An arginine on a loop of the target, a HIT family protein, stands out in a site built largely of small or nonpolar residues. Facing it is a 75-residue helical minibinder. All structures and binding effects here are computed, not measured.

Target sequence: MTVPKGWFSSVDRNCVFCAIVSGAMPASVVHEDEDLIAFCDLMPINRGHVLVVPKRHATNLAELPEETGALMFPLAQRLAARIRDSALPADGINLILADGRAAGQTVFHVHLHVIPRMVNDGFALHGGAREATRSDLDQVAGLLRANP

Starting binder: SEKAKKNLEISKERAESVKDNPSFHKALLYYAAYYEAEIKEAEGDYEGVKEAEEKMREIKKDMKENGLMEGFYQI

The binder's first helix lies against target Arg13 and Ser22 to Ala24, while its second covers target Asn14 to Val16 and Ala24 to Pro26. Its tail reaches target Met43. Every mutation is in the binder, and each variant is built on and compared with the baseline, the best design so far.

## Variant 1

With isoleucine 10 to histidine, tyrosine 35 to asparagine and tyrosine 73 to isoleucine, the binder's predicted hold loosens greatly. No reliable pose emerges. The original residues pack against target Ser22 and Ala24, Pro26, and Met43 respectively, and smaller or more polar replacements probably cover these surfaces poorly.

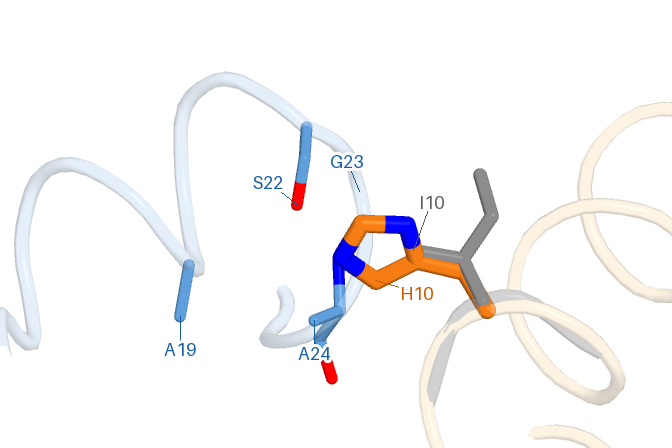
Isoleucine 10 to histidine, overlaid on the baseline pose, with the old side chain gray, the new orange, and target Ala19, Ser22, Gly23 and Ala24 blue. Here and below, any dashes link polar atoms that lie close in one sampled model; the description keeps to bonds found in a majority of the models.

## Variant 2

With arginine 14 to isoleucine, asparagine 21 to leucine and glutamine 74 to tryptophan, affinity is estimated to be lower than the baseline's. The tryptophan gains nonpolar partners, including target Val16, Phe17 and Phe39. However, position 14 leaves target Arg13, and leucine cannot keep the hydrogen bond to target Asn14. These losses may outweigh the gain.

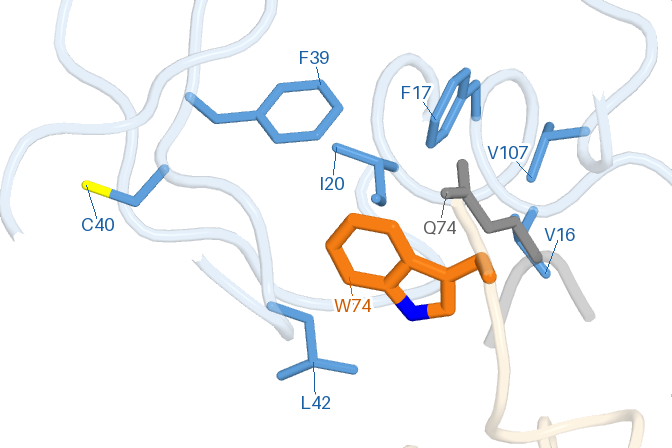
Glutamine 74 to tryptophan, with target Val16, Phe17, Ile20, Phe39 and Leu42.

## Variant 3

Following isoleucine 10 to valine and glutamine 74 to leucine, modelled binding is reduced. Valine still rests on target Ser22 and Ala24, and position 74 only grazes the target before and after, so the contacts leave the decline unexplained.

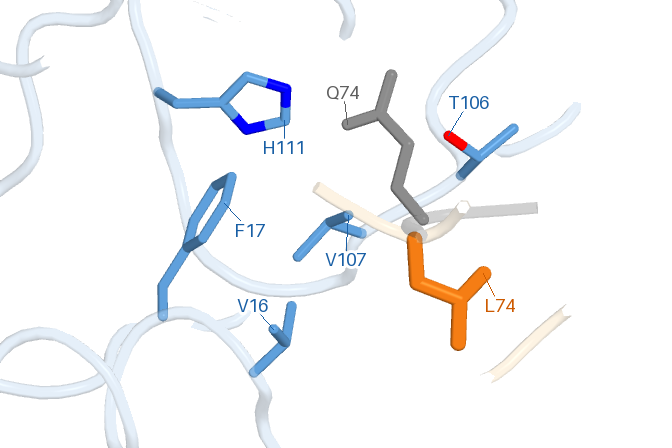
Glutamine 74 to leucine, with target Val16, Phe17, Thr106 and Val107.

## Variant 4

The variant combining serine 17 to glutamate, phenylalanine 24 to tryptophan and tyrosine 35 to glutamine comes out far behind in computed affinity. It cannot be placed with confidence. Tryptophan may be too bulky where phenylalanine fits against target Asn14 to Val16, and glutamine gives up the ring that lies on target Pro26.

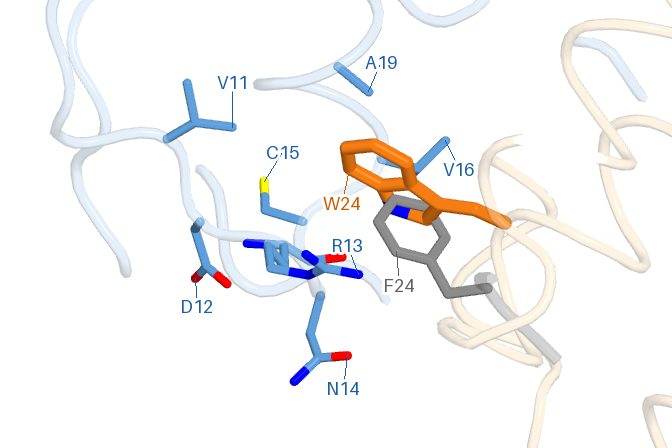
Phenylalanine 24 to tryptophan, with target Arg13, Asn14, Cys15 and Val16.

## Variant 5

Incorporating serine 11 to methionine and serine 17 to lysine is expected to reduce affinity sharply. The pose becomes uncertain. In the baseline, binder Ser11 sits close enough to hydrogen-bond to the backbone of target Ala24, so methionine may lack room. Binder Ser17 bonds to target Arg13 through its own backbone, which lysine could in principle also do.

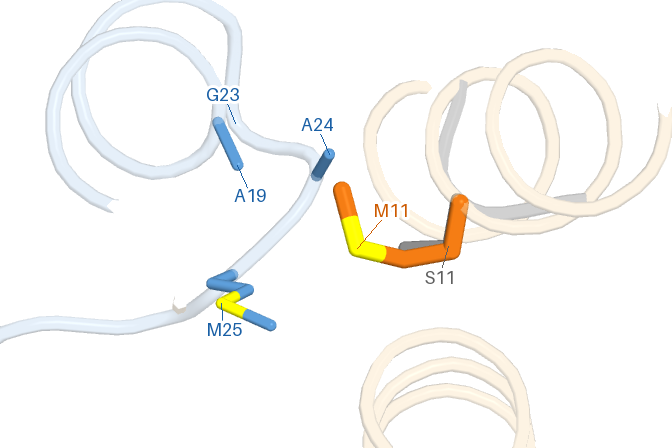
Serine 11 to methionine, overlaid on the baseline pose, with target Ala19, Gly23, Ala24 and Met25.

## Variant 6

Changing aspartate 20 to asparagine and tyrosine 34 to histidine leaves a much weaker binder in the prediction. No dependable pose is found. Neutral asparagine cannot keep aspartate's salt bridge to target Arg13, and histidine offers target Pro26 a smaller, more polar ring. Either could be responsible.

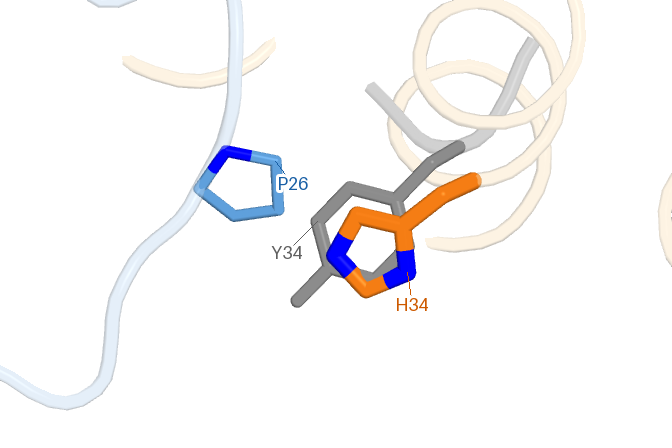
Tyrosine 34 to histidine, with target Pro26.

## Variant 7

With phenylalanine 24 to leucine and lysine 55 to isoleucine, the modelled hold on the target loosens. Phenylalanine spans target Asn14, Cys15, Val16 and Met25, whereas leucine reaches only Asn14. Position 55, in the binder's third helix, makes no lasting contact either way, so the lost ring is the likelier cause.

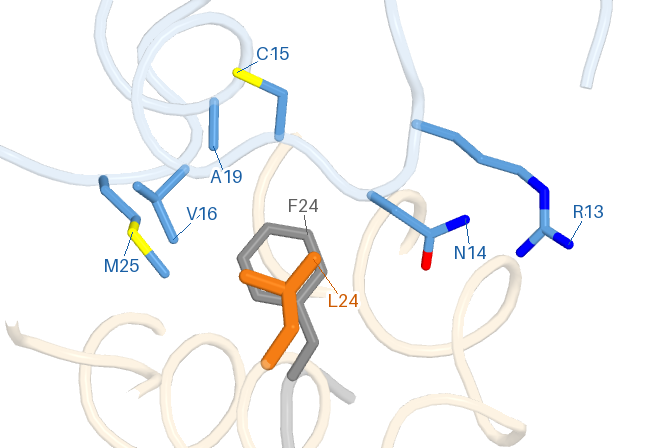
Phenylalanine 24 to leucine, with target Asn14, Cys15, Val16 and Met25.

## Variant 8

For serine 11 to alanine, alanine 27 to leucine and glycine 71 to tyrosine, affinity is estimated to be higher than the baseline's. Binder Ala11 gives up serine's hydrogen bond but stays against target Ala24. In the second helix, Leu27 packs against target Met25, which alanine hardly reaches, and in the tail Tyr71 settles on target Val16. Binder Gln74 also gains a hydrogen bond to the backbone of target Thr106.

Better coverage of nonpolar surface is a plausible reason, though no single mutation can take the credit. All three enter the baseline.

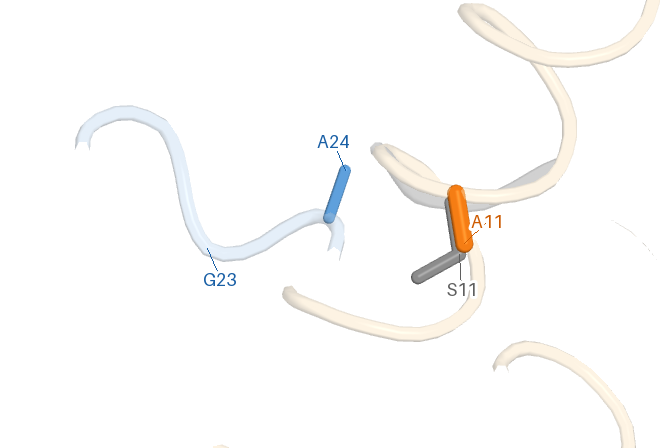
Serine 11 to alanine, with target Gly23 and Ala24.

## Variant 9

Following asparagine 7 to tyrosine and tyrosine 35 to methionine, predicted binding is greatly reduced. Position 7 still meets target Gly23. Methionine, however, has no hydroxyl to bond to that glycine's backbone, and merely brushes it and target Ala24. Binder Ile10 also loses target Ser22, and binder Arg14 trades target Arg13 for Ala24, suggesting a wider disturbance.

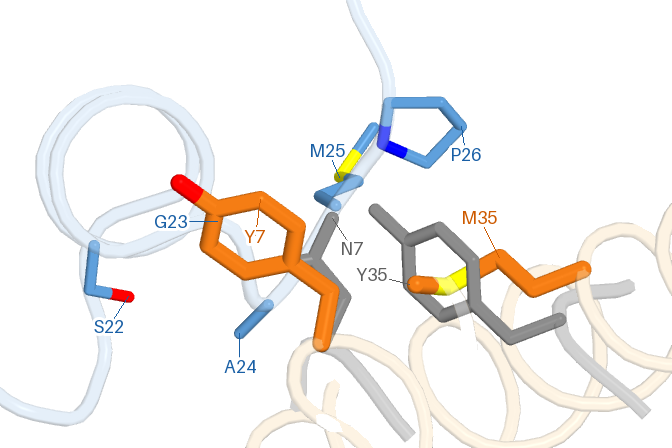
Tyrosine 35 to methionine and asparagine 7 to tyrosine, with target Ser22 through Pro26.

## Variant 10

The variant with phenylalanine 24 to leucine and tyrosine 73 to isoleucine comes out behind the baseline in computed affinity. Of the target stretch from Arg13 to Val16, leucine retains only Asn14, while isoleucine scarcely reaches target Met43. At both positions a branched side chain seems to lack the reach of a ring.

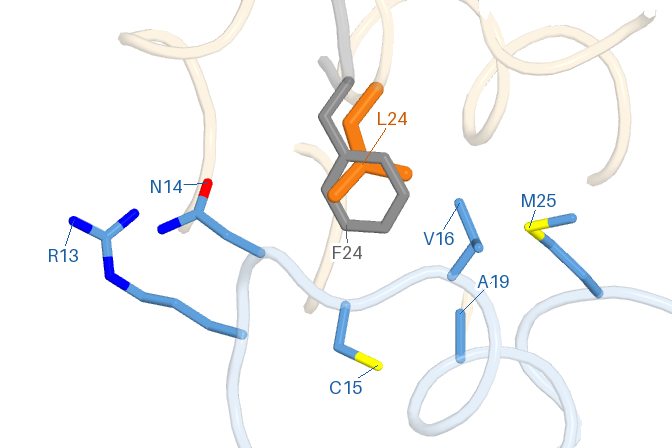
Phenylalanine 24 to leucine, with target Arg13 through Val16.

## Variant 11

Incorporating phenylalanine 24 to valine and leucine 27 to isoleucine is predicted to reduce affinity steeply. Valine keeps only target Asn14, and isoleucine nearly loses target Met25. Both branch at the beta carbon, which holds their bulk near the backbone and may also suit the second helix less well.

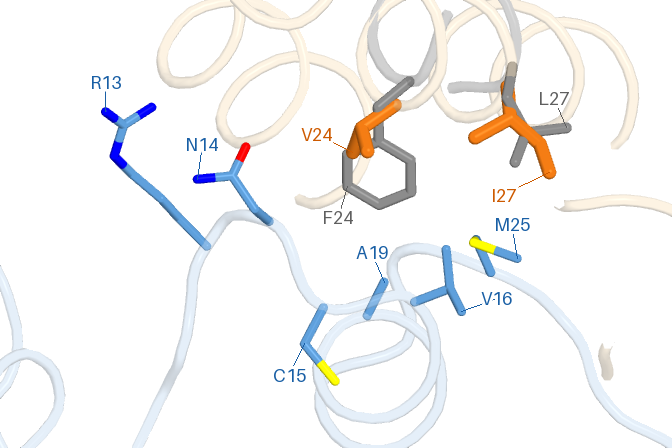
Phenylalanine 24 to valine and leucine 27 to isoleucine, with target Arg13 through Val16 and Met25.

## Variant 12

Changing arginine 14 to tryptophan and glutamate 41 to lysine yields a binder predicted to be stronger. The old arginine lies against target Arg13, like charge beside like, and hydrogen-bonds to target Ser22. Tryptophan spreads across target Val11, Arg13, Cys18, Ala19, Ser22 and Ala24, and bonds to the backbone of that Arg13.

Position 41 has no steady contact before or after, so the broad indole ring probably explains the gain, although it is not tested alone. The gain comes despite the loss of binder Asp20's salt bridge. Both mutations are carried forward.

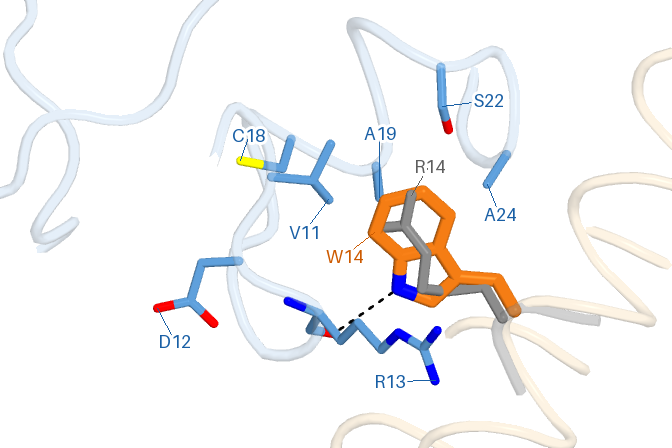
Arginine 14 to tryptophan, with target Val11, Arg13, Cys18, Ala19, Ser22 and Ala24.

## Variant 13

With alanine 11 to phenylalanine and leucine 28 to tyrosine, the computed hold loosens drastically. There is no trustworthy pose to inspect. The original residues already touch target Ala24 and Met25 respectively, so larger rings may push the helices away. Crowding would also fit the result with methionine at position 11.

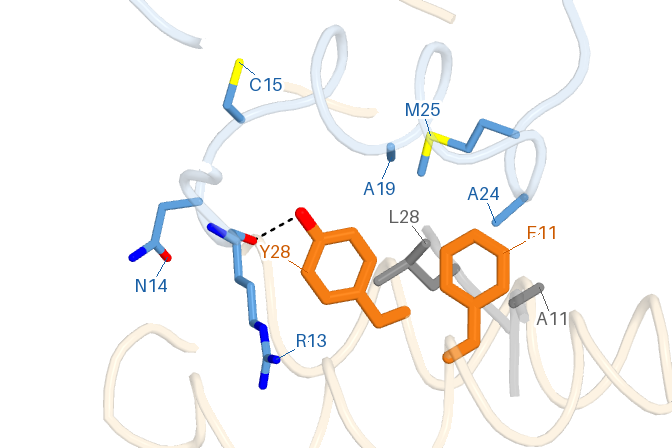
Leucine 28 to tyrosine and alanine 11 to phenylalanine, with target Cys15, Ala19, Ala24 and Met25.

## Variant 14

For tryptophan 14 to alanine and tyrosine 35 to leucine, affinity is estimated to be far below the baseline's. Alanine leaves the tryptophan's patch uncovered apart from a glancing touch on target Ala24. Leucine loses the hydrogen bond to target Gly23 and the packing against target Ala24 and Pro26. Both losses probably contribute.

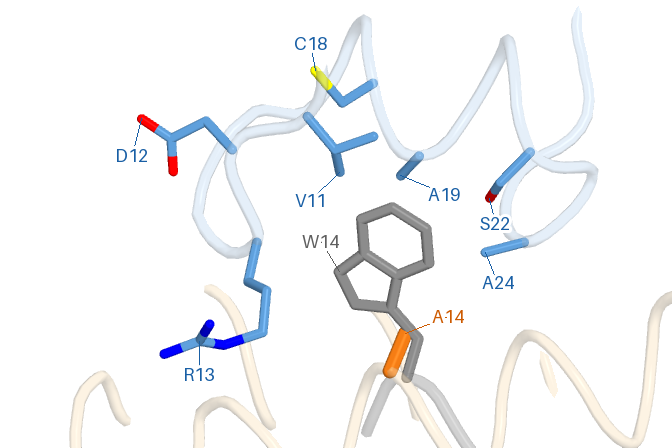
Tryptophan 14 to alanine, with target Val11, Arg13, Cys18, Ala19, Ser22 and Ala24.

## Variant 15

Following asparagine 7 to serine, isoleucine 10 to arginine and tryptophan 14 to tyrosine, predicted binding is reduced. Binder Tyr14 bonds to the backbone of target Asp12 and Arg13 but misses target Val11 and Cys18, and binder Arg10 loses target Ser22. Binder Ser7 bonds to the backbone of target Gly23, while binder Tyr35 switches its bond to target Met25. The new hydrogen bonds apparently do not repay the lost packing.

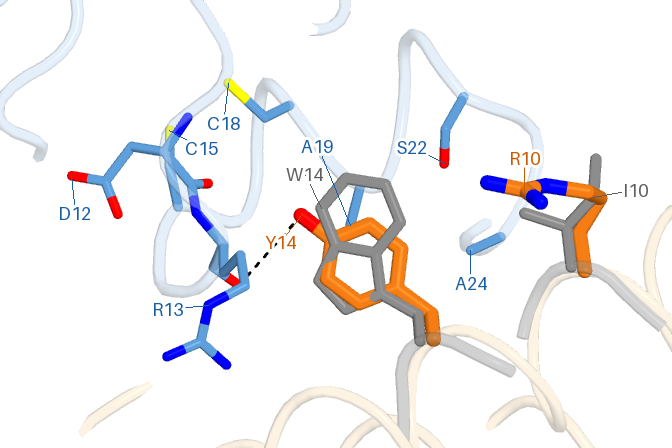
Tryptophan 14 to tyrosine and isoleucine 10 to arginine, with target Asp12, Arg13, Cys18, Ala19, Ser22 and Ala24.

## Variant 16

The variant with valine 18 to alanine and isoleucine 75 to valine comes out ahead in computed affinity. Binder Ala18 no longer touches target Arg13, and the terminal residue moves from target Ile20 and Leu42 to Asp41. Binder Trp14 now hydrogen-bonds to target Ser22 instead of Arg13, and binder Tyr35 adds packing and a backbone hydrogen bond at target Met25. Trimming may let these rings settle better, though the mutated residues' own contacts do not explain the gain. Both mutations are kept.

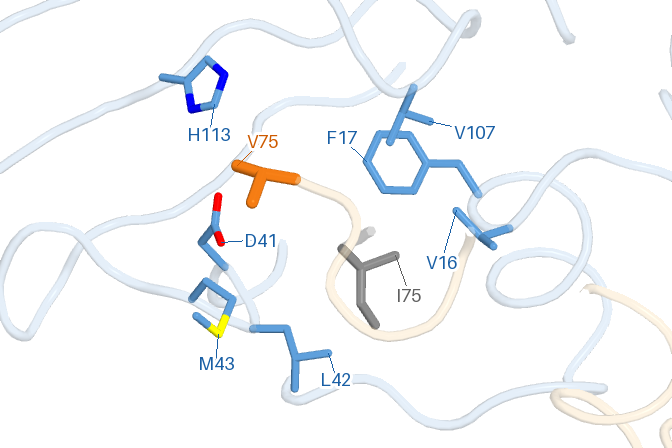
Isoleucine 75 to valine, with target Phe17, Asp41, Leu42 and Met43.

## What the target asks of a binder

Variant 16 is the best design overall, with predicted binding far stronger than at the start. It carries Ala11, Trp14, Ala18, Leu27, Lys41, Tyr71 and Val75.

Final binder: SEKAKKNLEIAKEWAESAKDNPSFHKLLLYYAAYYEAEIKKAEGDYEGVKEAEEKMREIKKDMKENGLMEYFYQV

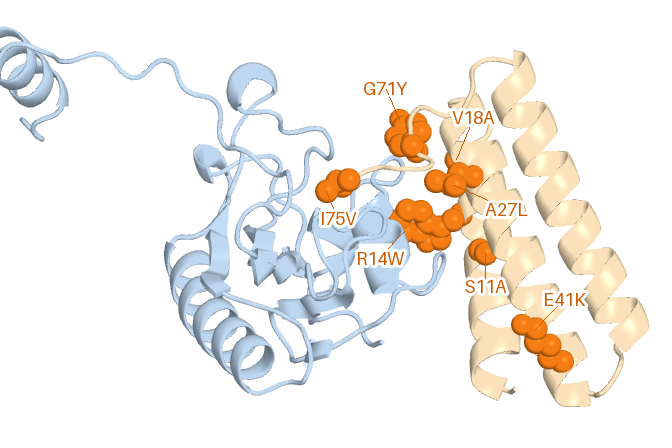
The final complex, with the target pale blue, the binder pale orange and side chains that differ from the start as orange spheres.

The predictions favor aromatic rings laid along the target's loops. Binder position 14 suits tryptophan, covering the patch around target Arg13, Cys18 and Ala19. Position 24 suits phenylalanine, spanning target Arg13 to Val16. Position 35 suits tyrosine, which packs from target Ala24 to Pro26 while bonding to the backbone of target Gly23 and Met25.

Around these, the favored design has a small residue at 11 opposite target Ala24, isoleucine at 10, leucines at 27 and 28 on target Met25, and tyrosines at 31 and 34 on target Pro26. Tail tyrosines at 71 and 73 cover target Val16 and Met43.

The predictions disfavor bulk at binder position 11, smaller residues in place of Trp14, and every replacement tried for Phe24 or Tyr35. Since the mutations always come in groups, these preferences are inferences, but together they point to preserving close, broad packing even when a substitution offers an extra hydrogen bond.